Substitutions in an antibody Fv modelled against a Desulfovibrionaceae carrier domain-containing protein

The starting design, an antibody Fv, sat against the helices of a carrier domain-containing protein from Desulfovibrionaceae, mainly through its heavy-chain loops. All structures and binding outcomes were computed, not measured.

Target: MKELEELKSRLRNCLHTILELEPDLDDIELSHDLRDEFGMLKMLIERINEMELVEDDVARIESATVSFLEELQLPMSHVKVAAERRRFLQ

Starting design: VH: EVQLQQSGAELVKAGASVKLSCPASGLRPGVDILHWVKQRPEQGLEWIGRIILIIDDTKFDPKFQGKATITADTSSNTAYLQLSSLTSEDTAVYYCARQVLDSFKYWGQGTTLTVSS VL: DIQMTQSSSSFSVSLGDRVTITCKATEDIDNKLAWYQQKPGSAPRLLISGASKLHTGVPSRFSGSGSGKDYTLSITSLQTEDVATYYCQQADFDTATFGGGTKLEIK

Co-folded model of the target and the binder:
Amino acid sequence: MKELEELKSRLRNCLHTILELEPDLDDIELSHDLRDEFGMLKMLIERINEMELVEDDVARIESATVSFLEELQLPMSHVKVAAERRRFLQ
Amino acid sequence: EVQLQQSGAELVKAGASVKLSCPASGLRPGVDILHWVKQRPEQGLEWIGRIILIIDDTKFDPKFQGKATITADTSSNTAYLQLSSLTSEDTAVYYCARQVLDSFKYWGQGTTLTVSS
Amino acid sequence: DIQMTQSSSSFSVSLGDRVTITCKATEDIDNKLAWYQQKPGSAPRLLISGASKLHTGVPSRFSGSGSGKDYTLSITSLQTEDVATYYCQQADFDTATFGGGTKLEIK
């Protein structure tokens, strides 16, 4: 009971993290694969709360979320550079 | 880029088992839902089942329960279809496909299985 | 269990025709409907997702419509390369179900 609620909380943290990025993703050109991975990650996390969860499953989802965020660092750095340039020009 | 390179054609005797593979190249291990689809000669598409690779969760069409087993190796991002107690009814092309949201966006080339007596 | 029914197994068509292929689900599938094209010797190819969303690289003469239980694939100005078998499909997180297919043949 307490362990299940901890596992669900960790999944909600993954979802919260990627949803906070969703508006920023509209501002950048992602590869087709990264857009597909974002959509699937969101869908999986949203649906998986209805499943029996074990530690290994949640840990793998957390690792996939981290790996996705690491892939975003390069595209997101281009968005940061563009925002910095706009600030300078104003 | 996602590519599904299925294993090559199989000729197998009735009563035996076979294991077909579907490695998904070009994608890091992640959030894949992989499906297996059967198509007998000049027949339609039959959904066999799917696996959610990251949590190793399987679902099957009731027609294939007891016939089909789906497994995965998440380190290689590969799904496997094992078919047991083969009969002539199992002679077909077997496709793997990757689901994106509500559709099978990527398809393998198919593996032809021929079951001989 | 959801069943998908395509009312016609084949159509005889002429080049330039508008062709309409229908698909009916046994229950409301909330537009979780895809259409695939398959030519002999080849794997199926995604045409339409979400009932009406044209997949990248698919010609604009293809369109999808419908809601609830009833869905339609339309091909305007039929071309020779459109001669194929067309399958509808419902898919969700757990399962998928294909229709029986509709084969287009040139008359």

Numbering is sequential along each chain. Binder residues are marked heavy or light, and all others are the target's. Heavy Val31, heavy Ile33, heavy Ile52, heavy Ile54, heavy Ile55 and light Phe93 covered a hydrophobic patch comprising Met40, Leu41, Leu44, Ile48, Met51 and Ile61. Heavy Arg28 formed salt bridges with Glu37 and Glu71, and heavy Lys105 with Asp36.

Heavy Leu27→Lys + heavy Arg28→Tyr + heavy Ile54→Ser was predicted to underperform the starting design. The lysine made no persistent contact, the tyrosine lay against Glu37 and Glu71 without pairing their charges, and the serine lost Ile61. Either loss may have mattered.

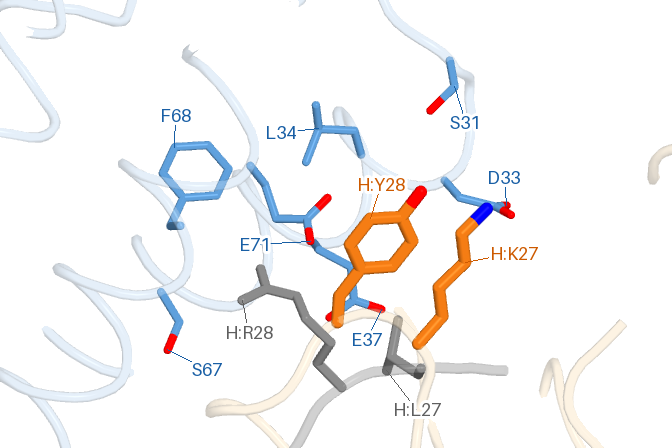
Heavy Arg28→Tyr and heavy Leu27→Lys with Glu37 and Glu71; old side chains are gray, new ones orange and target residues blue. Each close-up shows one of several predicted models, with close polar atoms joined by dashes; some don't hold up in repeat predictions, and the text doesn't count them.

According to the prediction, the heavy Leu27→Gly mutant bound about as well as the starting design, which was retained. Neither residue at this CDR-H1 position engaged the target consistently.

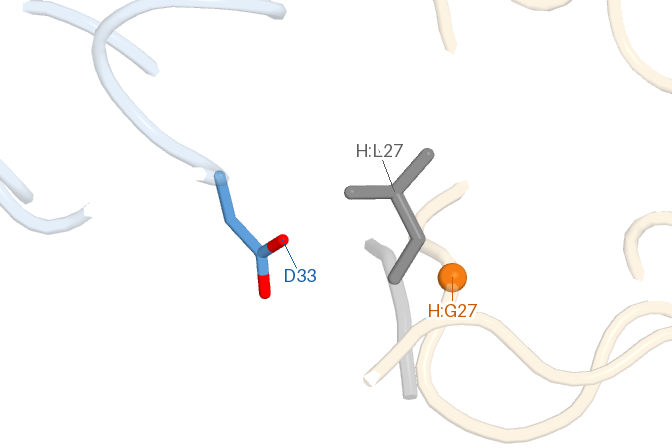
Heavy Leu27→Gly with Asp33.

Heavy Ile54→Thr + heavy Leu101→Gly + light Phe93→Glu made for a worse predicted binder. The threonine lost Ile61, the glycine lost Gly39, and the glutamate met Met43 in place of Leu44, Arg47 and Met51. Reduced hydrophobic coverage was a plausible cause.

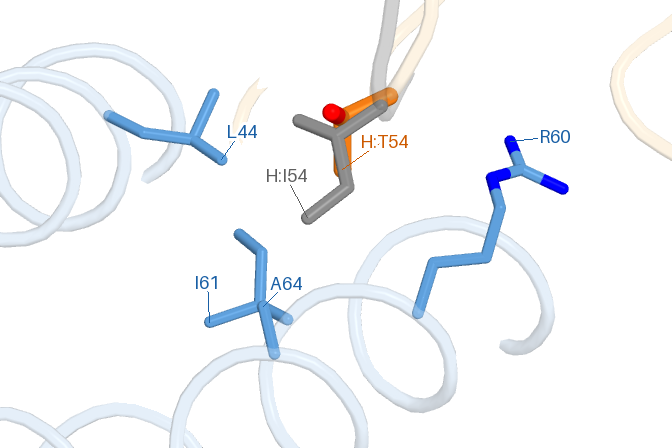
Heavy Ile54→Thr with Leu44, Arg60 and Ile61.

For heavy Pro29→Ile + heavy Val31→Ile + light Phe93→Leu, the computed effect on binding was positive, and this mutant became the working design. In CDR-H1, heavy Ile29 reached Glu37 and Ser67, where proline had held no lasting contact, and heavy Ile31 added Glu37 to valine's hydrophobic partners. Light Leu93 kept Arg47 but traded Leu44 and Met51 for Met43. Fuller CDR-H1 packing may have helped, although no substitution was isolated.

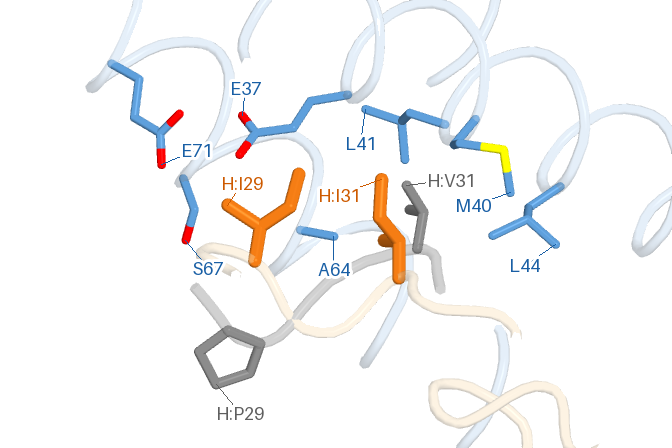
Heavy Val31→Ile and heavy Pro29→Ile with Glu37, Leu41 and Ser67.

Under heavy Arg28→Lys + heavy Ile31→Thr + heavy Ile52→Gln, the modelled interface became far weaker than the working design's. Lysine, despite its charge, kept neither salt bridge. The threonine and glutamine only grazed Leu44, which both isoleucines had covered, suggesting that polar groups suited this patch poorly.

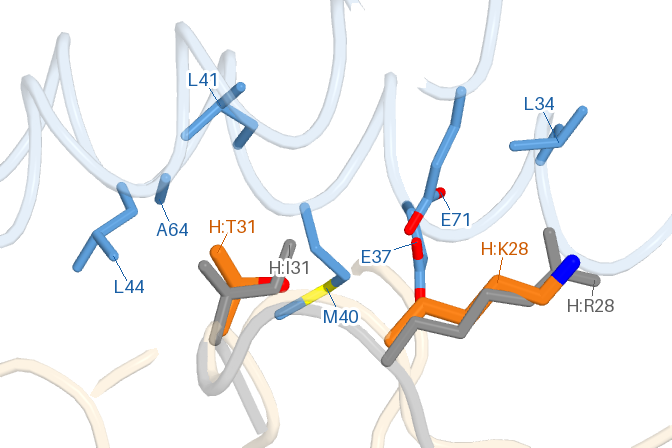
Heavy Arg28→Lys and heavy Ile31→Thr with Glu37, Leu44 and Glu71.

With heavy Ile31→Thr + heavy Arg98→Leu + light Asp94→Arg, the complex was expected to form far less readily. No reliable binding geometry emerged, so the new contacts were unknown. Heavy Arg98 had only brushed Asp36, but the other substitutions made a well-packed side chain polar and reversed a charge that had paired with Arg47.

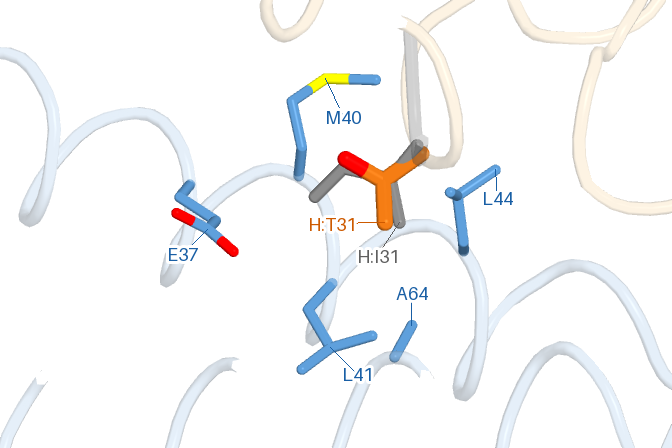
Heavy Ile31→Thr with Met40, Leu41 and Leu44.

Heavy Arg28→Pro + heavy Ile52→Thr + heavy Ile55→Thr fell far short of the working design in predicted binding. Proline removed the salt bridges to Glu37 and Glu71. In CDR-H2, heavy Thr52 scarcely reached Leu44 and heavy Thr55 lost Met51, so charge pairing and packing probably suffered together.

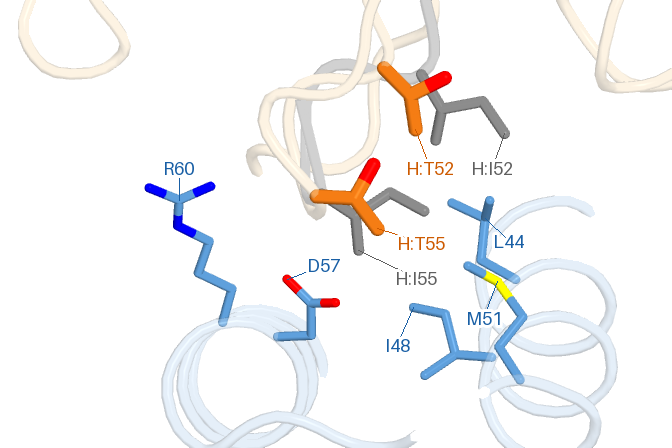
Heavy Ile55→Thr and heavy Ile52→Thr with Leu44, Ile48 and Met51.

The heavy Ile33→Val + heavy Ile55→Phe + heavy Asp56→Arg mutant was predicted to bind better and became the working design. The valine kept Met40, and the phenylalanine kept Ile48 and Met51 while exchanging Asp57 for Arg47 and Leu53. The arginine replaced an unengaged acid and formed a salt bridge with target Asp57. The Fv shifted, parting heavy Arg28 from Glu37, but the combined gains apparently outweighed this.

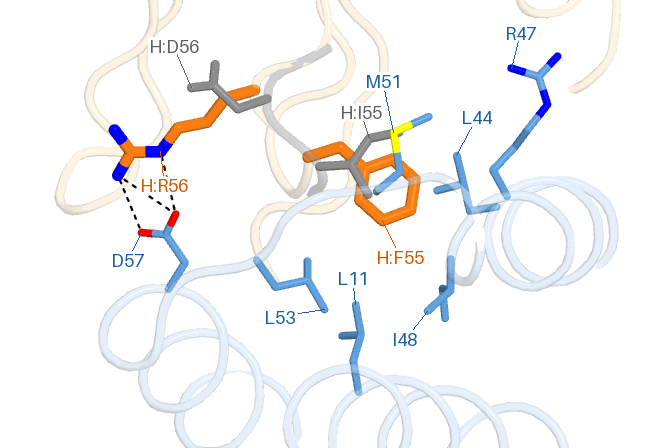
Heavy Ile55→Phe and heavy Asp56→Arg with target Met51, Leu53 and Asp57, the old binder overlaid on the new pose.

Heavy Arg28→Met + heavy Arg50→Tyr + heavy Leu101→Tyr made for a far worse predicted binder. Methionine exchanged the Glu71 salt bridge for contact with Ile18 and Thr65, and heavy Tyr101 traded Asp36 for Met43. Heavy Tyr50 removed a positive charge near Arg47, but any relief of repulsion was evidently insufficient.

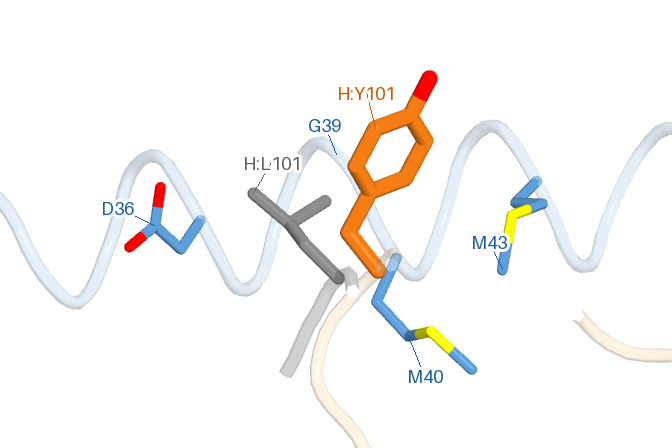
Heavy Leu101→Tyr with Asp36, Gly39 and Met43.

Computed against the working design, heavy Gly30→Phe + heavy Asp57→Gln + heavy Leu101→Lys was negative for binding. Where glycine had skimmed Ile61, phenylalanine engaged it along with Leu15, Ile18 and Ala64. The glutamine left Met51 to hydrogen-bond with the Glu52 backbone, and the lysine made only glancing contacts. The pose moved, separating heavy Phe55 from Ile48 and heavy Arg56 from target Asp57, which may have outweighed the new packing.

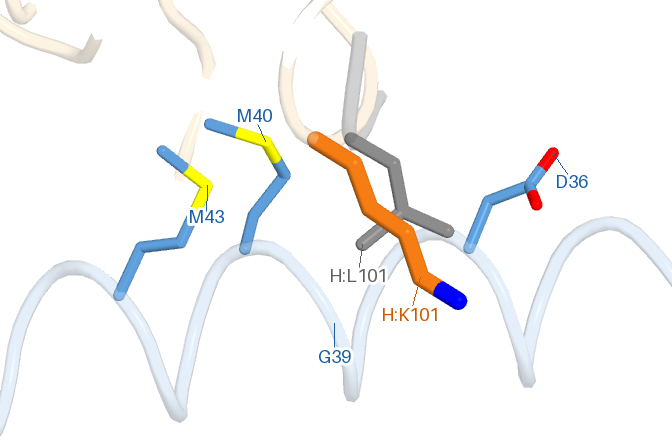
Heavy Leu101→Lys with Gly39, Met40 and Met43.

Under heavy Asp57→Phe + heavy Val100→Leu + light Leu93→Ile, the predicted interface became much weaker. The phenylalanine added Leu53 and the leucine added Asp33, while light Ile93 exchanged Met43 and Arg47 for Met40. Heavy Phe55 moved from Arg47 and Ile48 to Leu11 and Ile61, suggesting that the altered shapes disturbed an existing fit.

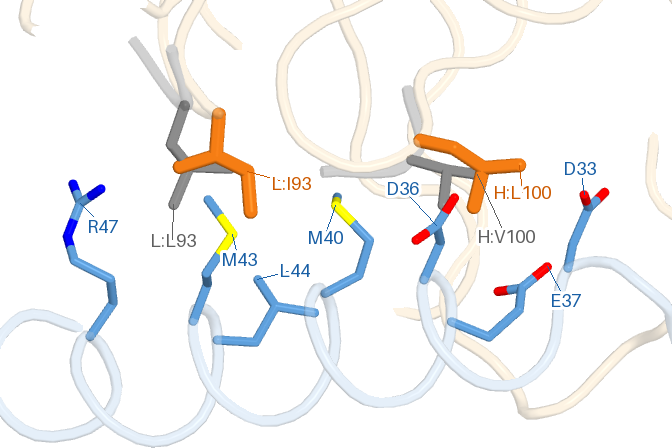
Light Leu93→Ile and heavy Val100→Leu with Asp36, Met40 and Leu44.

With heavy Arg28→Thr + heavy Ile54→Leu + light Asp94→Leu, the complex was predicted to form less readily. The Fv repositioned, and heavy Leu54 kept Ile61 but not Leu11. The other two substitutions removed salt bridges to Glu71 and Arg47, a possible cost.

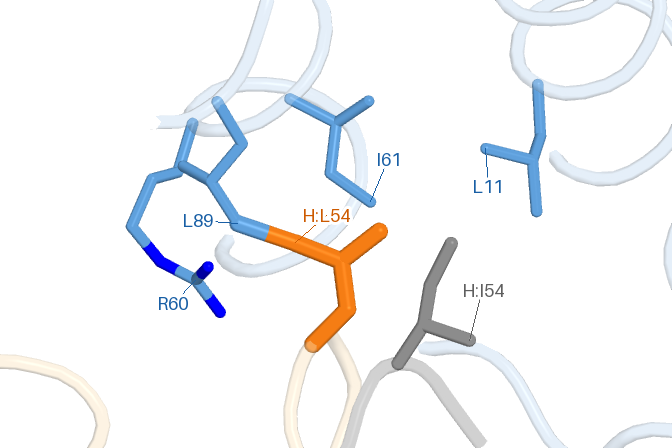
Heavy Ile54→Leu with Leu11, Arg60 and Ile61.

Heavy Arg28→Val + heavy Gly30→Ala + heavy Leu101→Met roughly matched the working design in predicted binding and was not adopted. The Glu71 salt bridge disappeared, while the alanine settled against Ile61 and the methionine added Met43. That bridge was thus dispensable here, perhaps because the extra packing compensated.

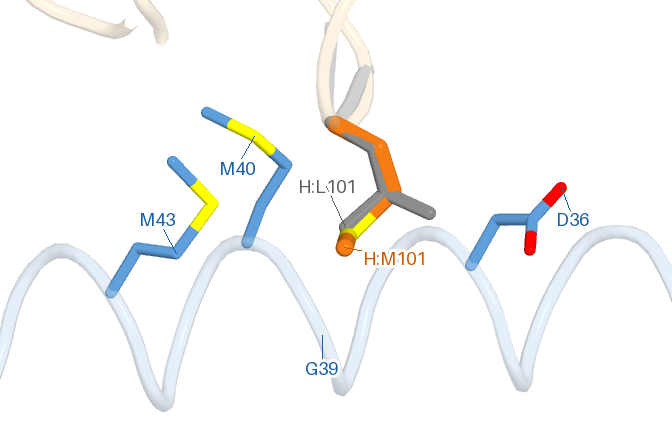
Heavy Leu101→Met with Asp36, Gly39 and Met43.

According to the prediction, the heavy Asp102→Ser mutant bound much like the working design, which stayed unchanged. This CDR-H3 aspartate had merely brushed Met43, and serine found no regular partner.

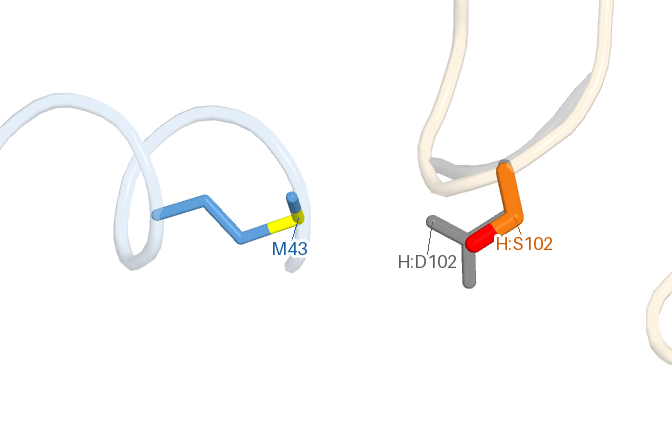
Heavy Asp102→Ser with Met43.

Heavy Asp32→Tyr made for a better predicted binder and was carried forward. Neither side chain held a persistent target contact, so direct contacts did not explain the gain. Nearby, heavy Arg28 gained hydrogen bonds to Glu37 and Ser67, although heavy Arg98 lost a salt bridge to Glu37. The substitution may have reshaped CDR-H1 or eased repulsion from the target's acidic residues.

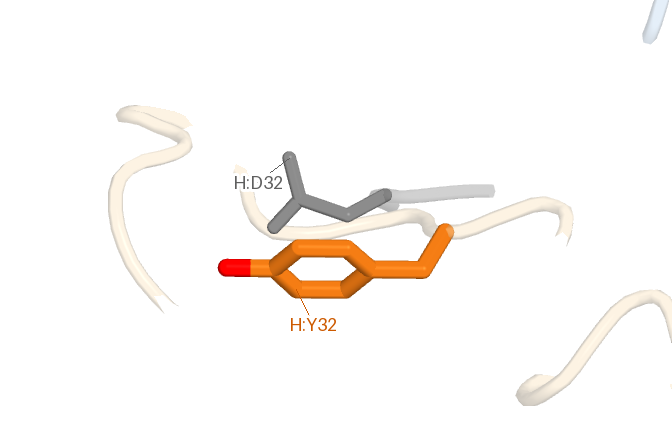
Heavy Asp32→Tyr, with no target residue near enough to draw.

For heavy Arg28→Ser + heavy Arg98→Leu + light Leu93→Arg, the computed effect on binding was strongly negative, and the Fv could not be placed reliably. Heavy Arg98 had only grazed Asp36, but serine was probably too short to reproduce the contacts of heavy Arg28 with Ser67, Phe68 and Glu71. The new arginine would have put a positive charge where leucine had rested against Met43, Leu44 and Arg47.

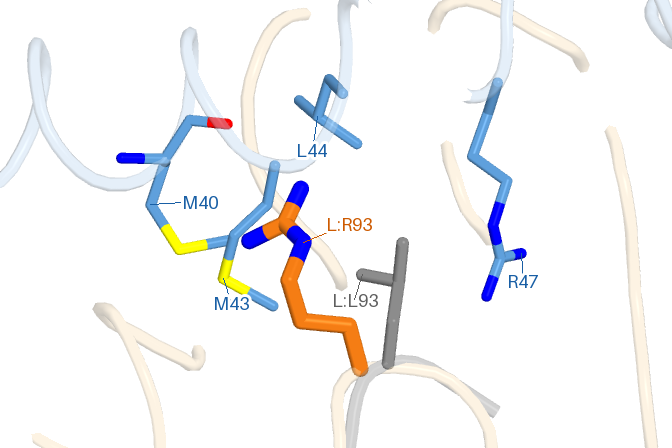
Light Leu93→Arg with Met43, Leu44 and Arg47, the mutant overlaid on the earlier pose.

The best design overall carried heavy Pro29→Ile + heavy Val31→Ile + heavy Asp32→Tyr + heavy Ile33→Val + heavy Ile55→Phe + heavy Asp56→Arg + light Phe93→Leu. It had a confidently modelled interface and was predicted to bind far better than the starting design.

Final design: VH: EVQLQQSGAELVKAGASVKLSCPASGLRIGIYVLHWVKQRPEQGLEWIGRIILIFRDTKFDPKFQGKATITADTSSNTAYLQLSSLTSEDTAVYYCARQVLDSFKYWGQGTTLTVSS VL: DIQMTQSSSSFSVSLGDRVTITCKATEDIDNKLAWYQQKPGSAPRLLISGASKLHTGVPSRFSGSGSGKDYTLSITSLQTEDVATYYCQQADLDTATFGGGTKLEIK

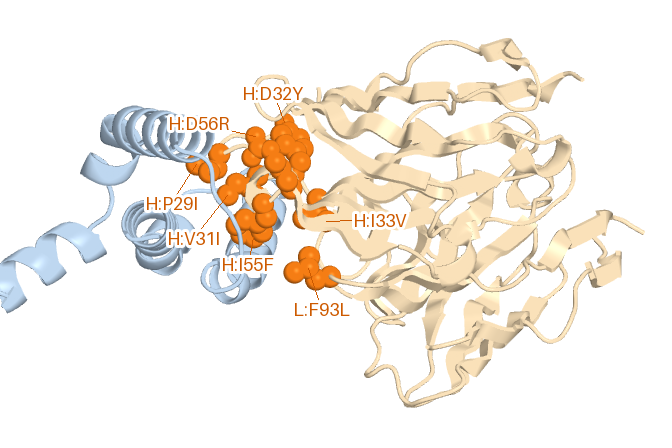
The final complex, with the target pale blue, the binder pale orange and side chains that differ from the start as orange spheres.

The predictions favored a hydrophobic core of heavy Ile29, heavy Ile31, heavy Val33, heavy Ile52, heavy Ile54, heavy Phe55 and light Leu93 over the surface around Leu44, Ile48 and Ile61. Complementary charges bordered it: heavy Arg56 with target Asp57, heavy Lys105 with Asp36, light Asp94 with Arg47, and heavy Arg28, replaceable in one combination, with Glu71. Tyrosine was preferred to aspartate at heavy 32, the only gain traced to a single substitution, and leucine or methionine suited heavy 101. The predictions disfavored combinations that put polar side chains at heavy 31, 52, 54 or 55, placed either charge at light 93, removed the acid at light 94, or added bulk while drawing heavy Phe55 away from Ile48.